# Mutating a minibinder against a bacterial hemin receptor

The target is a hemin receptor from a Chloroflexota bacterium, or possibly one domain of it: MTEEQKRLVQASFQQLAPVSDVLAELFYGRLFDLDPDLRQLFTGNIRVQGRKLMEMLAVLVSGLDHPDAVQPQLEALGARHRQYGVTRSGYLTAASALMWTLEVSLGTAFTPQLRQAWAAAYTLLVESMQTPAQAR

The starting design is a 68-residue minibinder: PFSPPFQILLRIVRYFLKNGRPFRAIRAIAFYKPFHGFSEEEKRELRSAFSSVSDDDEAAELLEWVLR

In silico complex, binder last:
């Protein structure tokens, strides 16, 4: 990711953090619209699952400047998601749900440049979560 | 006049209303965490958004329940 892309993601995430519960509701609603079978992976309270999503994004965003500092947290998160049965196809569907959520929430501020920056950040997140490190 | 978080909420609400999903707009309002509840100005803005694009009396009643 370029420095500009990192700053765009960081700034937009700071604006979205105060509405994180609304964003999580949008994300999971869209995710299940796109693939209803993914609902079986979320057996708990959807608000609790939404808080975990926002924590994961916060770790990613805080680590954009220092990726080595957060890599162990992302690897542990990836190992837990593999234990729950999340597949590469599930991560791709989640990317679509995330981009839609950002677009709805930010409107015209979700420029092509910001979309590309978030897509790059999400790709790094998924790659870090799919690293073949030992489960923790 | 409106806080940045409320402006984001209002955009989401208007999106769902324009797409014929007034109950999804209400769900978004319910998931929003206002610090001391909605101000009277915020309530008026939300009511205005619903009345301008929705004729659904059931949605209007549910909106009032959520705004309390």
């Amino acid at each position: 990711m370029t420095e500009e892309q990192k700053r765009l993601v960081q700034a937009s995430f700071q604006q979205l953090a105060p509405v994180s519960d609304v964003l999580a509701e949008l994300f999971y609603g869209r995710l299940f619209d796109l693939d209803p079978d993914l609902r079986q992976l979320f057996t708990g309270n959807i608000r609790v699952q939404g808080r975990k999503l926002m924590e994961m994004l916060a770790v990613l965003v805080s680590g954009l400047d220092h990726p080595d500092a957060v890599q162990p947290q992302l690897e542990a998160l990836g190992a837990r998601h593999r234990q729950y049965g999340v597949t590469r196809s599930g991560y791709l569907t989640a990317a679509s749900a995330l981009m839609w959520t950002l677009e709805v929430s930010l409107g015209t501020a979700f420029t092509p440049q910001l979309r590309q920056a978030w897509a790059a950040a999400y790709t790094l997140l998924v790659e870090s979560m799919q690293t073949p490190a030992q489960a923790r | 006049p409106f806080s940045p978080p409320f402006q984001i909420l209002l955009r989401i609400v208007r999106y769902f209303l324009k797409n014929g999903r007034p109950f999804r707009a209400i769900r978004a309002i319910a998931f929003y965490k206002p610090f001391h509840g909605f101000s009277e100005e915020e309530k008026r803005e939300l009511r205005s958004a619903f009345s301008s694009v929705s004729d659904d009396d059931e949605a209007a009643e549910l909106l009032e329940w959520v705004l309390r």

The site is mostly helical. Binder helix 1 lies against the target's P18, V19, L26, W100 and V104 to L106. Helix 2 covers the target's V19 and V22 and meets its charged D21, E25 and R47.

The structures and binding effects here come from prediction, so treat them as plausible estimates that no experiment has checked. Each variant is built on, and compared with, the best design so far, called the reference.

## Helix 1 beside the target's W100

F16Q is expected to enhance affinity. The binder's F16 rests against the target's L26 and W100, whereas glutamine only grazes L26. Meanwhile, binder R24 switches its salt bridge from the target's E25 to D33. The ring appears dispensable, and removing it may let the binder settle differently. Q16 joins the reference.

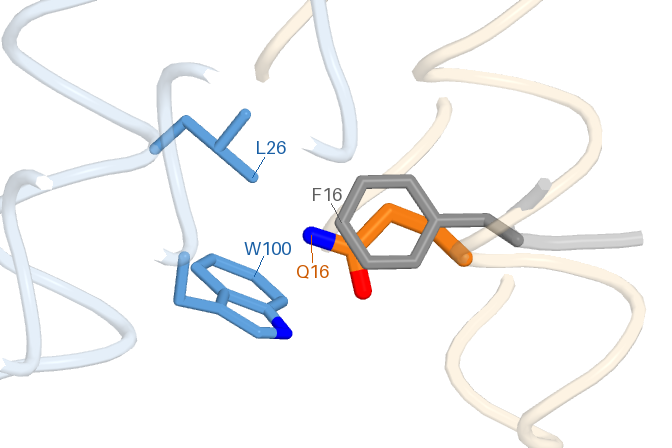
F16Q beside the target's L26 and W100, with the old side chain gray, the new one orange and target residues blue. Each close-up shows one of several predicted models, with close polar atoms joined by dashes; the text counts only contacts that most of the models share.

## Helix 2 and its surroundings

F35K gives a predicted loss. Neither phenylalanine nor lysine keeps a steady hold on the target from this spot on helix 2, so the contacts offer no explanation. F35 stays.

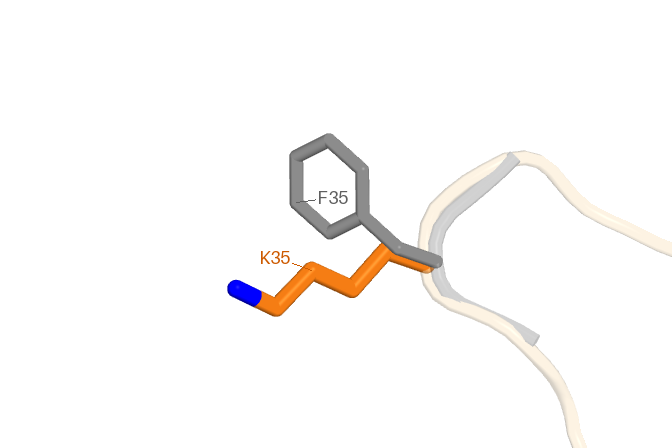
F35K, with no target residue near enough to draw.

P4E/F31I/H36N/L62A is predicted to boost binding. On helix 1, E4 makes a hydrogen bond to the target's Q15 that proline's side chain cannot offer. The smaller I31 keeps the target's D21, V22 and E25 but gives up the ring's contacts with I46 and R47. Binder positions 36 and 62 have no steady target contact before or after. No single mutation can take the credit, and all four carry forward.

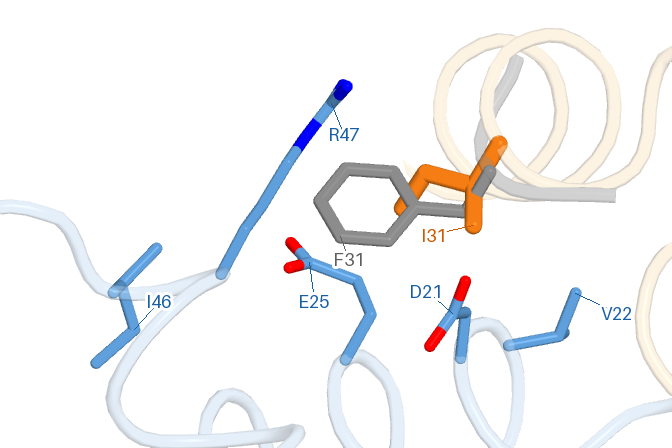
F31I among the target's D21, V22, E25, I46 and R47.

## Both helices around the target's V19 and V22

With I8Y/R24H/R27Y/Y32M, affinity is expected to fall sharply, and the binder has no reliable placement. In the reference, I8 fits against the target's V19 and S105, Y32 covers V19 and V22, and R24 and R27 pair with its D33 and E25. Tyrosine may crowd position 8, and neither arginine's replacement carries a dependable positive charge. The variant is dropped.

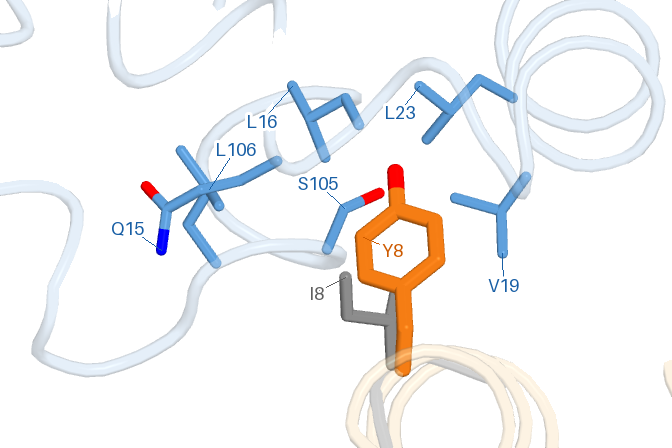
I8Y laid onto the earlier design's pose, near the target's L16, V19, L23 and S105.

E4G/I12G/A28Q/I31Q brings a large predicted loss and is set aside. Glycines nearly erase the binder's contact with the target's Q15 and remove I12's packing on L26 and S105. Q28 leans on the target's V22, but Q31 retains only D21. The binder shifts, pressing I8 against the target's Q15, L16 and L106 while losing the hydrogen bond to W100 and R24's bridge to D33. Stripping out hydrophobic side chains plausibly unseats it.

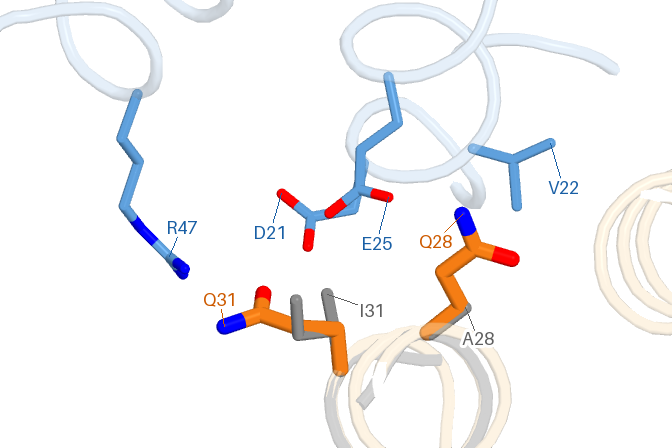
I31Q and A28Q near the target's D21, V22, E25 and R47, with the old binder laid onto the new pose.

## The target's D33 and the edges of the site

E4D/R24D is expected to hurt badly. The shorter D4 no longer reaches the target's Q15, and D24 forfeits the salt bridge to its D33, putting an acid where a positive charge complemented the target. Binder R11 gains packing on the target's S105 and G107, apparently too little to compensate. The reference stands.

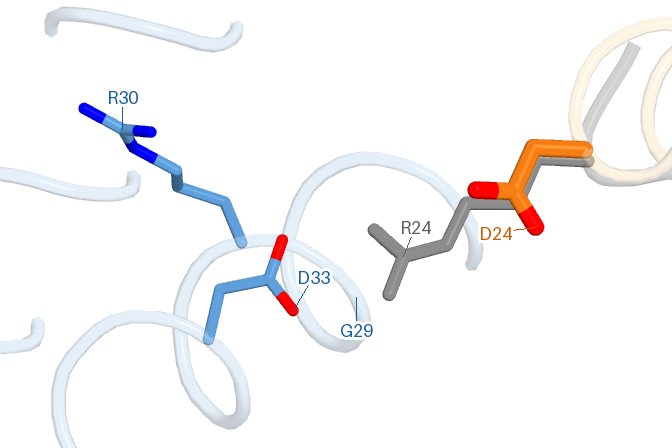
R24D near the target's G29, R30 and D33.

For R21E/Y32H, the prediction is much weaker binding. R21, in a binder loop, also pairs with the target's D33 in the reference, and reversing its charge ends that pairing. H32, smaller and more polar than tyrosine, holds the target's V22 but loses V19. Either mutation could be responsible, and neither is kept.

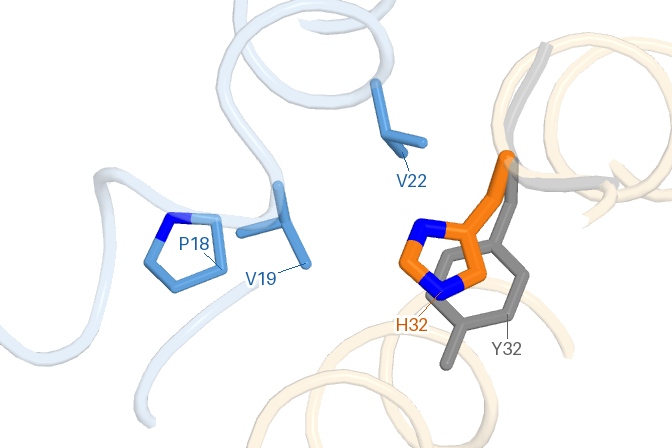
Y32H beside the target's P18, V19 and V22.

R11E alone is predicted to diminish binding severely, leaving no dependable pose. The binder's R11 donates a hydrogen bond to the backbone of the target's S105 and lies against L106. Glutamate is shorter and cannot donate that bond, and its charge probably suits the backbone carbonyls at this helix end poorly. R11 is retained.

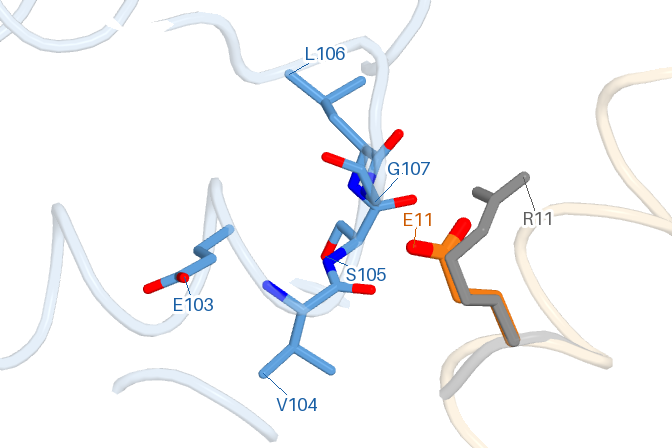
R11E laid onto the earlier design's pose, beside the target's E103 to G107.

P5L/R24Y also produces a steep predicted loss, with the binder's position uncertain. The reference's P5 sits against the target's P18, where leucine would change both the fit and the local backbone. Tyrosine cannot reproduce R24's salt bridge to the target's D33. Both mutations are discarded.

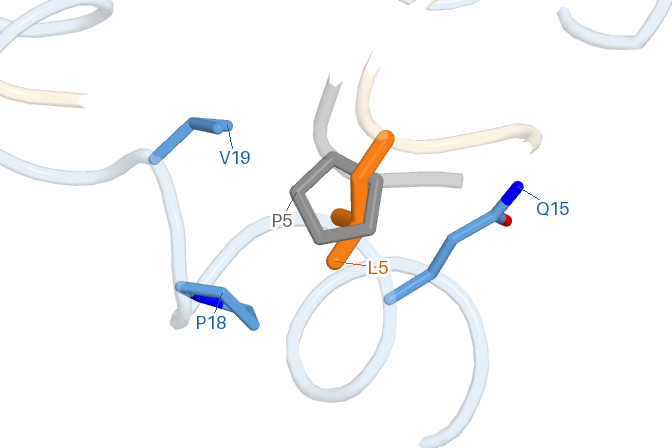
P5L beside the target's Q15, P18 and V19.

## Helix packing and the target's E25

E4A/L9M/R24Q/I31V is expected to reduce affinity greatly. A4 loses the hydrogen bond to the target's Q15, neutral Q24 loses the bridge to D33, and the shorter V31 keeps D21 and V22 but not E25. M9, like leucine, just brushes the target's V22, which binder I12 now contacts. The lost interactions may add up, and the reference is unchanged.

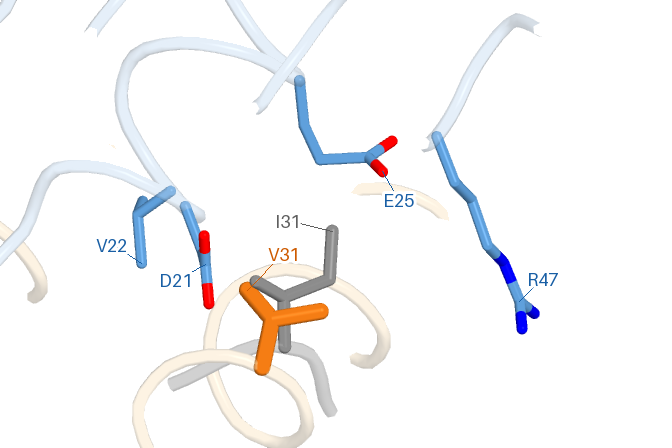
I31V among the target's D21, V22, E25 and R47.

A large predicted loss follows I8F/Y15F/I31V/Y32R, for which no trustworthy pose emerges. F8 brings a bulky ring to the target's V19 and S105, and F15 lacks the hydroxyl that bonds to its W100. V31 trims a packing side chain, while R32 would put a charge on the target's hydrophobic V19 and V22. Their effects cannot be separated, and none is adopted.

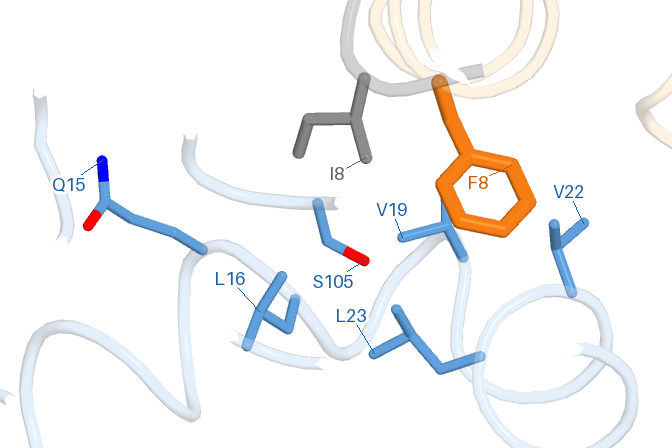
I8F laid onto the earlier design's pose, near the target's L16, V19, V22, L23 and S105.

E4K/R27F is predicted to weaken binding drastically, again without a clear placement. K4 reverses the charge of the side chain that bonds to the target's Q15. The binder's R27 both lies along the target's E25 and pairs with its charge; phenylalanine might mimic the packing but cannot form the salt bridge. The reference keeps E4 and R27.

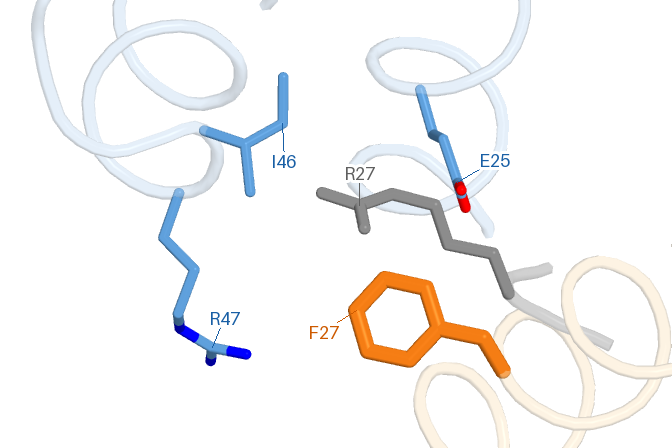
R27F near the target's E25, I46 and R47.

L9I/I12L is expected to hurt a great deal, conservative as it looks. I9 packs on the target's V19 and V22, where leucine made only a glancing contact, and L12 adds V104 to L26 and S105. Binder Y32, however, loses the target's V22. Moving the side-chain branches may disturb how the helices share this surface, though the contacts hardly explain so large an effect. The pair is dropped.

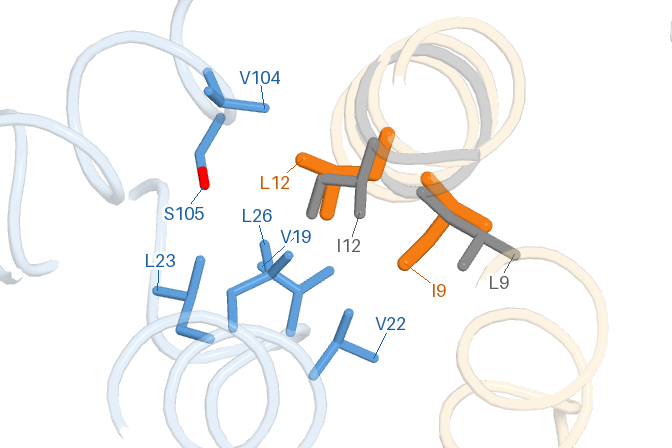
I12L and L9I against the target's V19, V22, L23, L26, V104 and S105.

## Position 15 and the end of helix 2

Y15N leaves predicted affinity about the same. The binder's tyrosine hydrogen-bonds to the target's W100 and packs on W100 and V104. Asparagine keeps only V104, while binder I12 picks up the target's V22. The W100 contact therefore seems optional, but with no clear gain, Y15 stays.

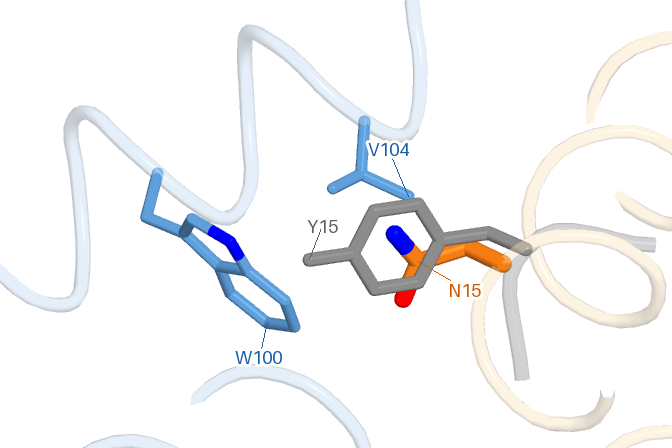
Y15N beside the target's W100 and V104.

F35K/R68Q is expected to help. Neither position, on helix 2 or at the binder's C terminus, contacts the target steadily before or after. F35K alone was a predicted loss on an earlier reference, so the difference could lie in R68Q or the intervening mutations; the contacts do not say. Both enter the reference.

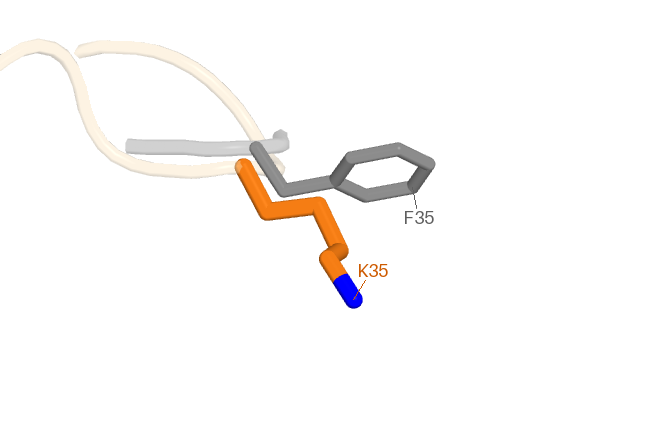
F35K, with no target residue within drawing distance.

Y15N/P34E yields a predicted gain. N15 again gives up the target's W100 and keeps V104. Where proline made no steady contact, E34 forms a salt bridge with the target's R47, despite lying close to its like-charged D21. Binder K35 now pairs with that D21, perhaps easing the repulsion. Since Y15N alone made little difference earlier, P34E is the likelier contributor, although it is never tried separately. Both carry forward.

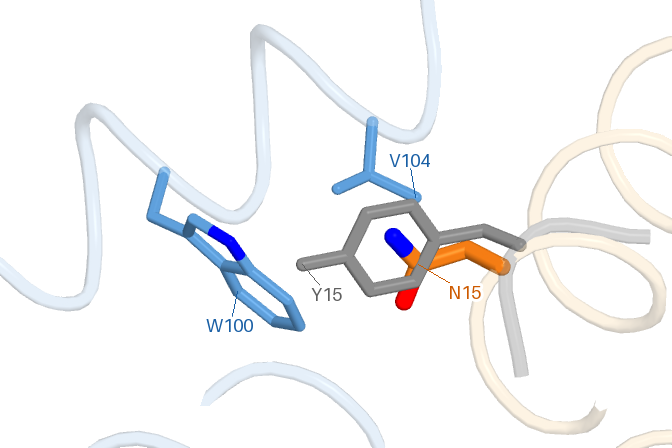
Y15N next to the target's W100 and V104.

## The target's W100, D33 and hydrophobic patch

N15H/R21K/S54T/E61A makes no appreciable difference to predicted binding. H15 regains packing on the target's W100 alongside V104, while K21 loses arginine's salt bridge to D33 despite keeping its charge. Binder positions 54 and 61 remain without steady target contacts. The changes may cancel or may each matter little, and the reference holds.

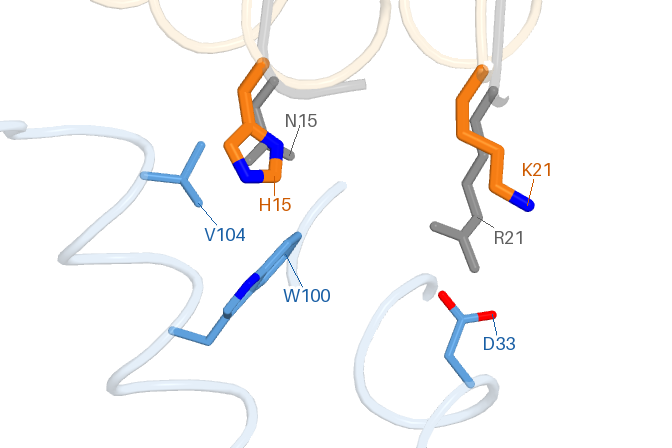
N15H and R21K with the target's D33, W100 and V104.

With I8V/A28L, expected affinity is essentially unchanged. V8 preserves contact with the target's V19 and S105 and adds L16. Where alanine only skimmed the target's V22, L28 rests on V22, E25 and L26, and binder I12 gains V104. These aliphatic swaps seem tolerated together, but the extra packing brings no predicted benefit, so they are not kept.

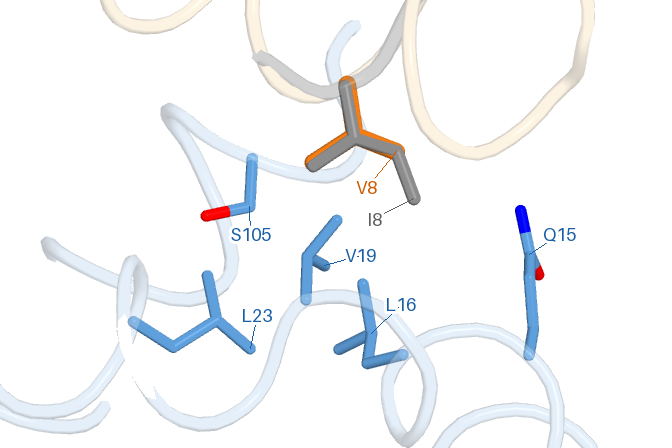
I8V among the target's Q15, L16, V19, L23 and S105.

## The whole interface

The best design carries P4E/Y15N/F16Q/F31I/P34E/F35K/H36N/L62A/R68Q. Its interface is modelled with confidence, and it is predicted to bind far better than the start.

Its sequence is: PFSEPFQILLRIVRNQLKNGRPFRAIRAIAIYKEKNGFSEEEKRELRSAFSSVSDDDEAAEALEWVLQ

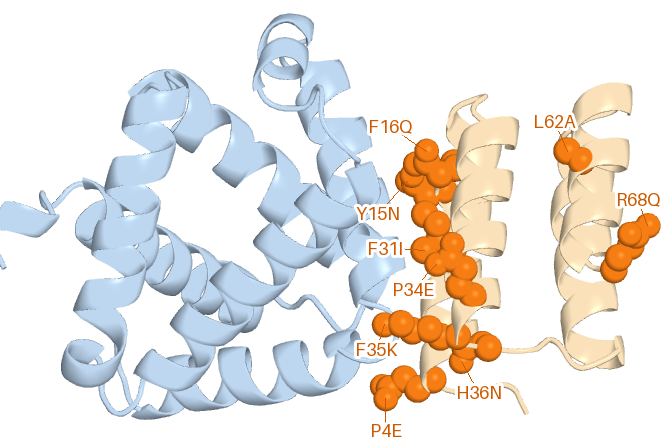
The final complex, with the target pale blue, the binder pale orange and side chains that differ from the start as orange spheres.

## What this target wants

The predictions favor a closely fitted hydrophobic center. That means binder P5 on the target's P18, a compact branched residue at 8 against V19 and S105, I12 on L26 and S105, I31 across D21, V22 and E25, and Y32 over V19 and V22. Binder positions 15 and 16 do not need aromatic rings: asparagine and glutamine serve, without contacting the target's W100.

Around that center, they favor matched polar partners. Binder R11, which bonds to the backbone of the target's S105, has the clearest support from a single mutation. Binder E4 reaches the target's Q15, R24 and R21 pair with D33, R27 with E25, E34 with R47, and K35 with D21. Every variant replacing R24 is a large predicted loss, whereas the one with lysine at 21 holds level.

On the binder, the predictions argue against acids at 11, 21 or 24, rings at 8 or 27, glycine or leucine at 12, and shortening or reversing the charge of E4. Apart from R11E, these warnings come from combined mutations and are less certain individually. Extra contact is no guarantee of better predicted binding; shape and charge appear to matter more.